# Side-chain substitutions in a nanobody against a Marinobacterium carrier domain

A phenylalanine sits on a helix of the target, a carrier domain-containing protein from Marinobacterium, with aspartates beside it and an arginine one turn away. We follow a nanobody (VHH) modelled against this mostly helical site, comparing each substitution with the current lead, the best design so far. All structures and effects on binding come from computation rather than measurement.

Target sequence: MNETAKNSEQILAILKRELGNIAPEADLDALEPSLDVREELDIDSFDFVRYIAAVCETLETDVPEQDYIEFSTLERAQRYLLR

Starting nanobody: QVQLQESGGGLVQAGGSLRLSCAASGSIASIDPMGWYRQAPGKEREFVAAIIGDRYTKYADSVKGRFTISRDNAKNTVYLQMNSLKPEDTAVYYCAVTGLFGDEPKYWGQGTQVTVSS

Here is the predicted structure of the unmutated complex.
Amino acid sequence: MNETAKNSEQILAILKRELGNIAPEADLDALEPSLDVREELDIDSFDFVRYIAAVCETLETDVPEQDYIEFSTLERAQRYLLR
Amino acid sequence: QVQLQESGGGLVQAGGSLRLSCAASGSIASIDPMGWYRQAPGKEREFVAAIIGDRYTKYADSVKGRFTISRDNAKNTVYLQMNSLKPEDTAVYYCAVTGLFGDEPKYWGQGTQVTVSS
Repeated sequence: MNETAKNSEQILAILKRELGNIAPEADLDALEPSLDVREELDIDSFDFVRYIAAVCETLETDVPEQDYIEFSTLERAQRYLLR
Repeated sequence: QVQLQESGGGLVQAGGSLRLSCAASGSIASIDPMGWYRQAPGKEREFVAAIIGDRYTKYADSVKGRFTISRDNAKNTVYLQMNSLKPEDTAVYYCAVTGLFGDEPKYWGQGTQVTVSS
């Protein structure tokens, strides 16, 4: 693999890892991928943006602010990053 | 490789206002949080306010409604507007750049003294 972690499993693992840094008490393996992470984990907008920034740094990609909503659930974020 | 320089501290009477500035030199990504911490004599350094980009902000409860953090669109300068100052706000104020995770900022300024007299 010559690219940053772009397959579905690697992307989900990175999303969960970075989200765990924002919500260290959460059981992320129990989090349903279709549920809003902000509501389920009580994440404010500042920390939500920190989460997205960390994912972007790890994947060496850029996400415009208009697309931050795609990170509202794990499954949307995963699909967005695979495109 | 980032240097932070604070300015705007001083002596002010209770109820007054001050505006702190922090000029950054070196490379800081706009997504990296920047903010302010303070340390009063005999106390631990505490969080005051932080900003990501130019609009995602967070405040300590003790300053909400009185202090406003802002950041220049060029991303090299952060400000702290402090209104309705109280003697309890007396401290050395430090500008900082935090990494995306961890409790300790990556870079600190040298601090600027704010003294609020009654």

Residues are numbered sequentially along each chain, not by an antibody scheme.

At the start, the nanobody's CDR2 gathers around target F46 with A50, I52 and K58, while its R55 and Y56 engage target E65. In CDR1, I31 rests against target A53. From CDR3, L100 and F101 cover target A54 and nearby residues.

## Step 1: K58N

K58N, in CDR2, is expected to reduce affinity sharply. The lysine forms salt bridges with target D44 and D47 and lies against target F46. With asparagine, the nanobody cannot be placed reliably, plausibly because a short, neutral side chain cannot replace those charge pairs.

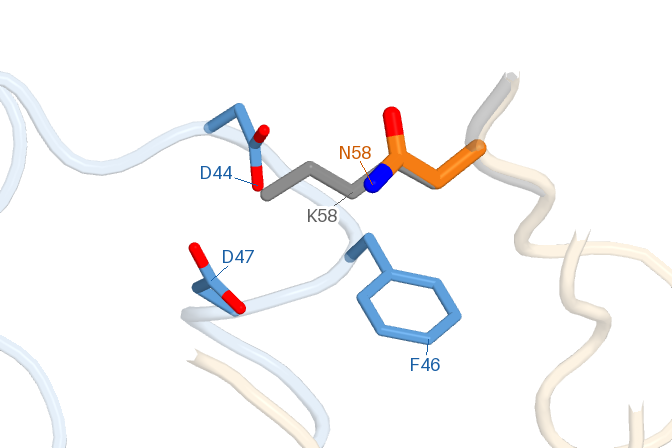
K58N overlaid on the earlier pose near target D44, F46 and D47, with the old side chain gray, the new one orange and target residues blue. The close-ups each come from a single predicted structure, whose polar contacts are dashed; the discussion ignores those that don't recur across predictions.

## Step 2: K58I

The K58I variant is also predicted to bind far worse, and it yields no dependable complex. Isoleucine could in principle pack against target F46, but it offers the neighboring aspartates no charge. Hydrophobicity alone seems insufficient, and K58 stays.

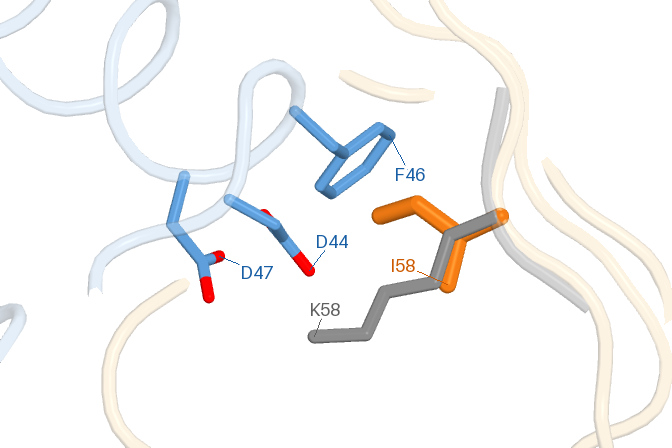
K58I overlaid on the earlier pose, with target D44, F46 and D47.

## Step 3: F101G

Removing an aromatic ring from CDR3 with F101G is predicted to be neutral. Phenylalanine lies against target E18, N21, I22 and A54, whereas glycine only grazes N21. The ring apparently gains little from this partly polar patch, despite its broad contact. The starting design remains the current lead.

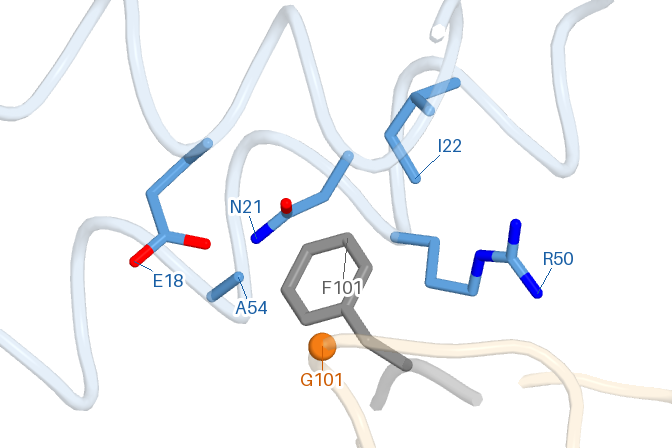
F101G beside target E18, N21, I22, R50 and A54.

## Step 4: T57P

T57P, in CDR2, is expected to enhance affinity. Threonine and proline both merely brush target F46. The new contacts appear in CDR3, where the G102 backbone hydrogen-bonds to target R50 and D103 forms a salt bridge with it. Proline restricts the backbone and may adjust how the nanobody sits, though its own contacts do not explain the gain. T57P is carried forward.

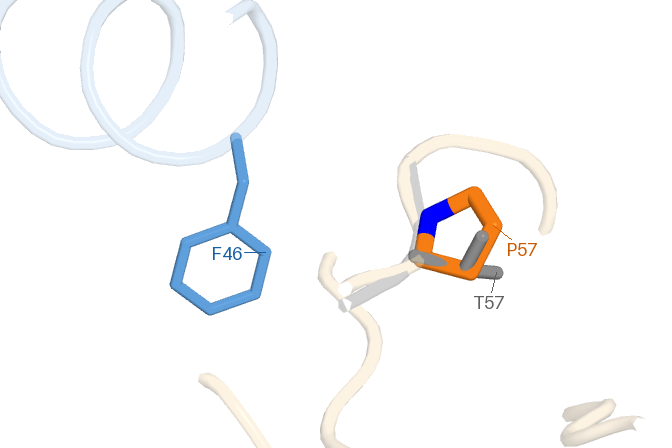
T57P next to target F46.

## Step 5: G99D

In CDR3, G99D is predicted to be strongly deleterious. The glycine makes only glancing contact with target R50, and the aspartate variant has no reliable placement. An acid near an arginine may look attractive, but the loop probably needs glycine's small size or backbone freedom. G99 is retained.

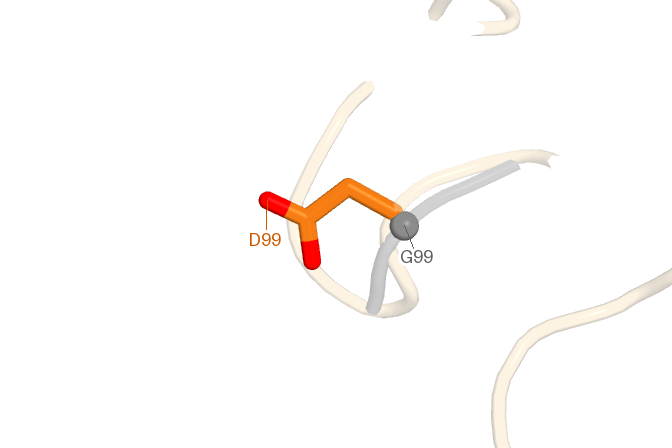
G99D overlaid on the earlier pose, with no target residue close enough to draw.

## Step 6: G102S

With G102S, the nanobody is predicted to bind much worse. In the current lead this CDR3 glycine hydrogen-bonds through its backbone to target R50; with serine, no convincing complex emerges. Serine may disfavor the loop shape behind that bond in this particular design, so glycine stays.

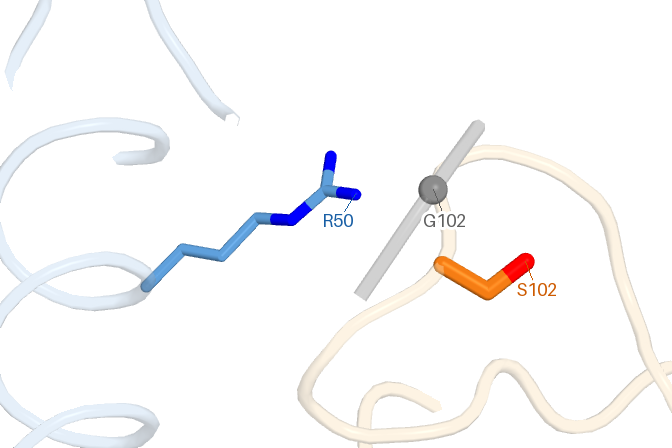
G102S near target R50.

## Step 7: P33V

P33V, in CDR1, is expected to reduce affinity greatly and is set aside. Proline rests against target F46, a favorable kind of ring-to-ring contact. Valine is similarly small and nonpolar, yet leaves the binding geometry uncertain, suggesting that proline's shape or backbone constraint matters.

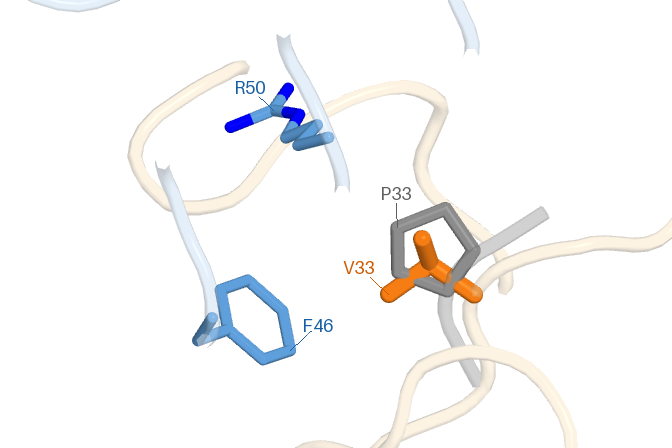
P33V overlaid on the earlier pose, with target F46 and R50.

## Step 8: P33H

At the same position, P33H is predicted to be highly deleterious. Histidine can stack with aromatic rings, but no credible arrangement replaces proline's packing against target F46. Together with the valine result, this points to a specific fit for P33, which is kept.

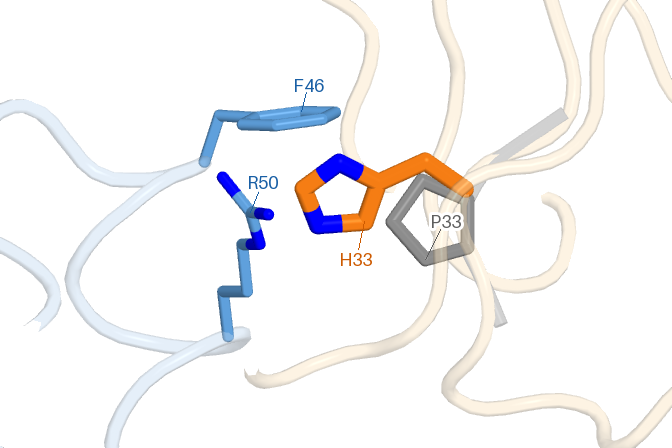
P33H overlaid on the earlier pose, with target F46 and R50.

## Step 9: K58N

K58N, now made alongside T57P, is again predicted to bind far worse. It removes the charge that pairs with target D44 and D47, and once more the complex is poorly defined. The adjacent proline does not appear to make the lysine dispensable.

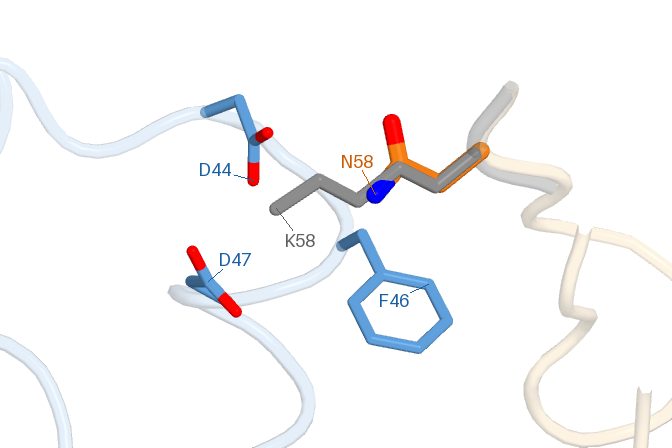
K58N overlaid on the earlier pose, with target D44, F46 and D47.

## Step 10: F101R

F101R, in CDR3, is predicted to be beneficial. In the current lead, phenylalanine packs only against target A54. Arginine keeps that contact, forms salt bridges with target E18 and E57, and hydrogen-bonds to target T58 and the A54 backbone.

Its long, positive side chain seems to use polar partners that neither phenylalanine nor glycine can satisfy. A position that tolerates losing its side chain can therefore still have something to gain. F101R joins T57P in the current lead.

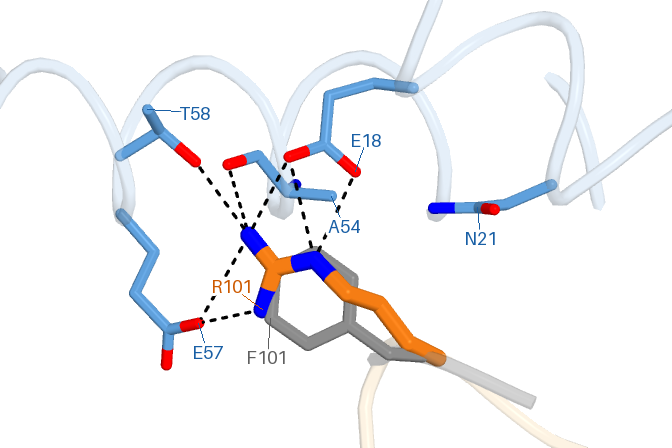
F101R among target E18, N21, A54, E57 and T58.

## Step 11: D103N

Neutralizing a CDR3 charge with D103N is expected to leave affinity about the same. Aspartate forms a salt bridge with target R50, while asparagine makes no lasting target contact. The bridge may be worth little, as often happens when water competes for both charges. The substitution is not adopted.

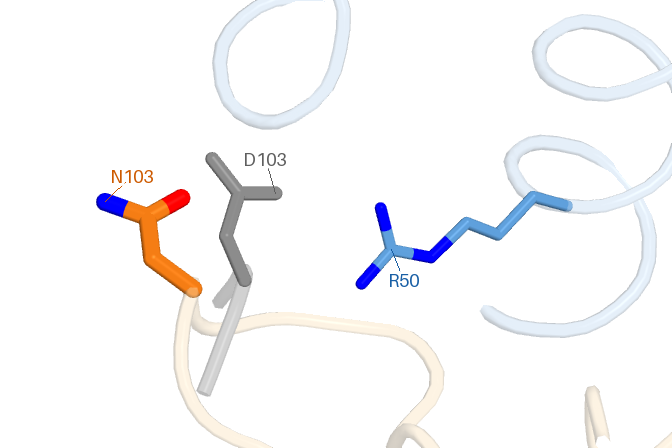
D103N near target R50.

## Step 12: A50M

The CDR2 variant A50M is predicted to bind about as well as the current lead. Both side chains pack against target F46, and nanobody R55 gains packing against target E65. There seems to be room for methionine but no clear reward, so alanine remains.

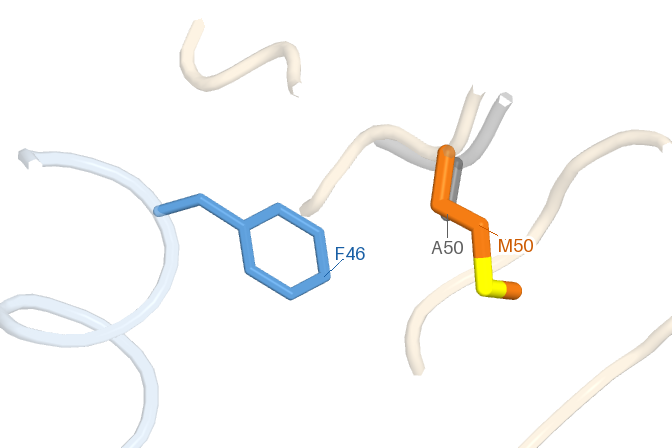
A50M beside target F46.

## Step 13: I31L

I31L, in CDR1, is expected to enhance affinity. Both isomers rest on target A53, and the salt bridge from nanobody D103 to target R50 disappears, consistent with its being dispensable. Leucine's different branching may fit the surface better, although the contacts do not reveal why. The current lead now carries I31L, T57P and F101R.

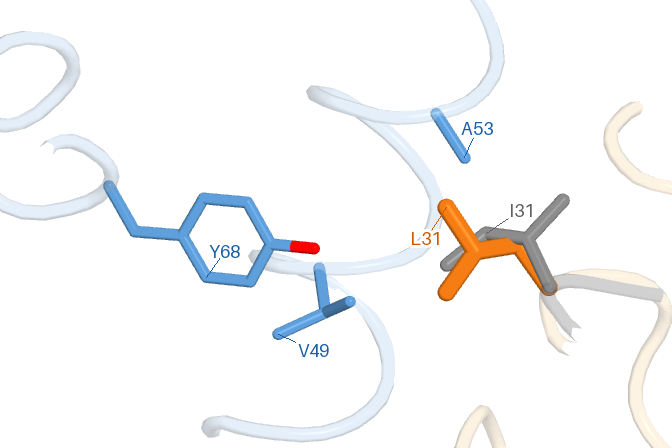
I31L with target V49, A53 and Y68.

## Step 14: R101K

R101K preserves the positive charge but is predicted to bind worse. Lysine keeps the salt bridge to target E18 and the hydrogen bond to target T58, yet loses target E57 and A54 and approaches the like charge of target R17. Elsewhere, nanobody D103 regains its bridge to target R50, while L100 stops packing against that residue. Arginine's broad guanidinium group probably spans this patch better than lysine's compact amine, and R101 stays.

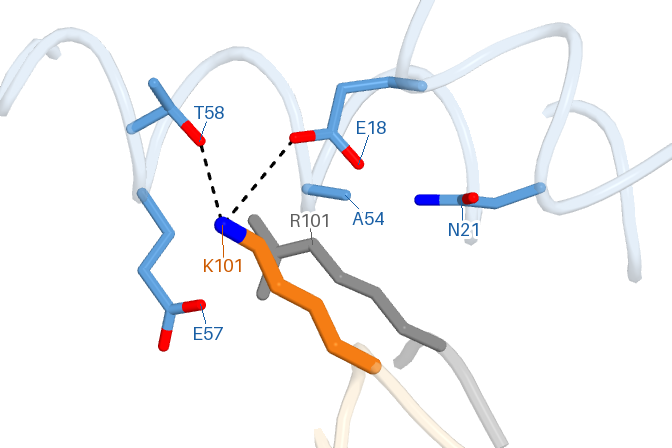
R101K among target E18, N21, A54, E57 and T58.

## Step 15: G102S

Made in the current lead, G102S is predicted to be neutral and is not kept. Glycine and serine both just skim target R50, and nanobody D103 recovers its salt bridge there. Unlike in step 6, the glycine has no backbone hydrogen bond to lose, which may explain why the same substitution fares so differently.

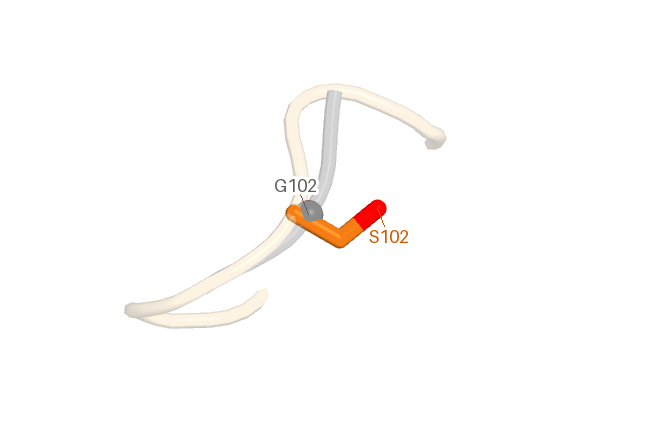
G102S, with no target residue close enough to draw.

## Step 16: L100K

L100K, in CDR3, is expected to reduce affinity severely. Leucine lies across target R50, A53, A54 and E57, whereas the lysine variant finds no well-defined position. Despite the nearby glutamate, the alanines and the carbon stems of the charged residues probably form a nonpolar surface where a charge is costly to bury.

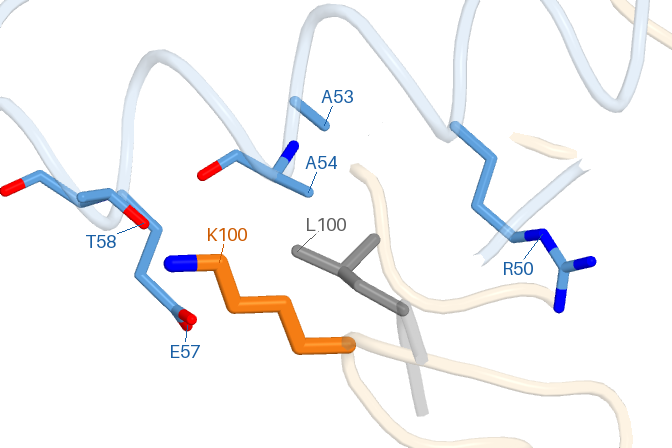
L100K overlaid on the earlier pose, with target R50, A53, A54, E57 and T58.

## Step 17: E104T

Further along CDR3, E104T is predicted to make little difference to binding. Neither glutamate nor threonine holds a persistent contact with the target, so the lost charge has no evident partner to affect. The current lead is unchanged.

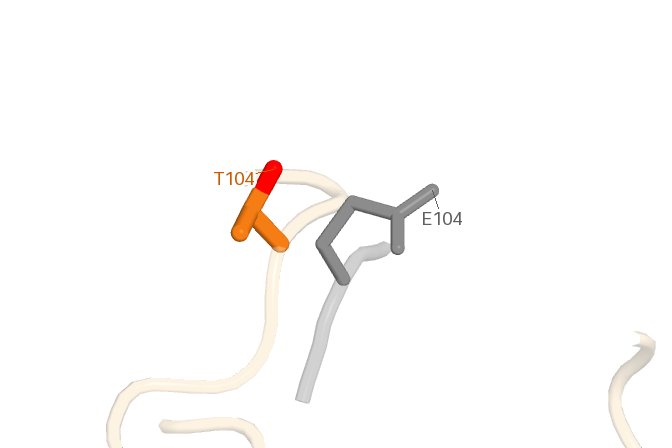
E104T, with no target residue close enough to draw.

## Step 18: L100Y

L100Y is predicted to be strongly deleterious. Leucine's packing along the helix gives way to a backbone hydrogen bond with target R50, and the nanobody shifts. Its L31 leaves target A53, its I52 loses target F46 as its F47 moves in, and its R55 trades target E65 for E57 and D62. Tyrosine may be too bulky for the original fit, and the new contacts do not appear to compensate. L100 is retained.

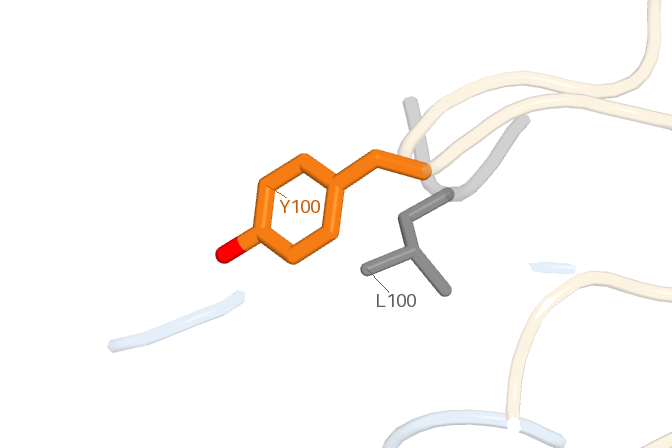
L100Y with the old nanobody overlaid on the new pose and no target residue close enough to draw.

## The design with I31L, T57P and F101R

The best design overall is the one reached in step 13. It is predicted to bind far better than the starting nanobody, with moderate confidence in the modelled interface.

Final nanobody: QVQLQESGGGLVQAGGSLRLSCAASGSIASLDPMGWYRQAPGKEREFVAAIIGDRYPKYADSVKGRFTISRDNAKNTVYLQMNSLKPEDTAVYYCAVTGLRGDEPKYWGQGTQVTVSS

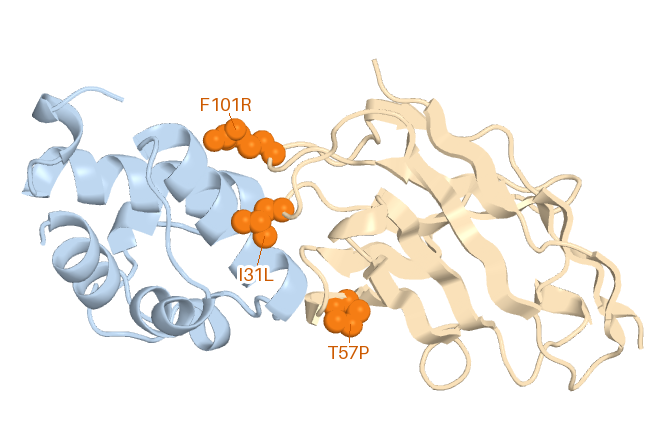
The whole final complex, with the target pale blue, the nanobody pale orange and the side chains of I31L, T57P and F101R as orange spheres.

## What this target wants from a binder

Around target F46, the predictions favor close nonpolar packing from nanobody P33, A50 and I52, with K58 supplying a long, positive side chain for target D44 and D47. Proline is preferred to threonine at nanobody position 57, probably for an indirect reason. Nanobody R55 and Y56 engage target E65, but neither is tested by substitution.

Along the target helix at A53 and A54, the predictions favor leucine at nanobody positions 31 and 100. Between target E18 and E57, they favor arginine at nanobody position 101, where lysine's charge alone does not match it.

The substitutions to avoid, judging by predicted binding, are those that neutralize nanobody K58, replace P33, put aspartate at G99, or bring lysine or tyrosine to L100. Serine at nanobody position 102 is tolerated in only one of the designs tried. Extra bulk at the nanobody's A50 and the charges on its D103 and E104 are expected to matter little.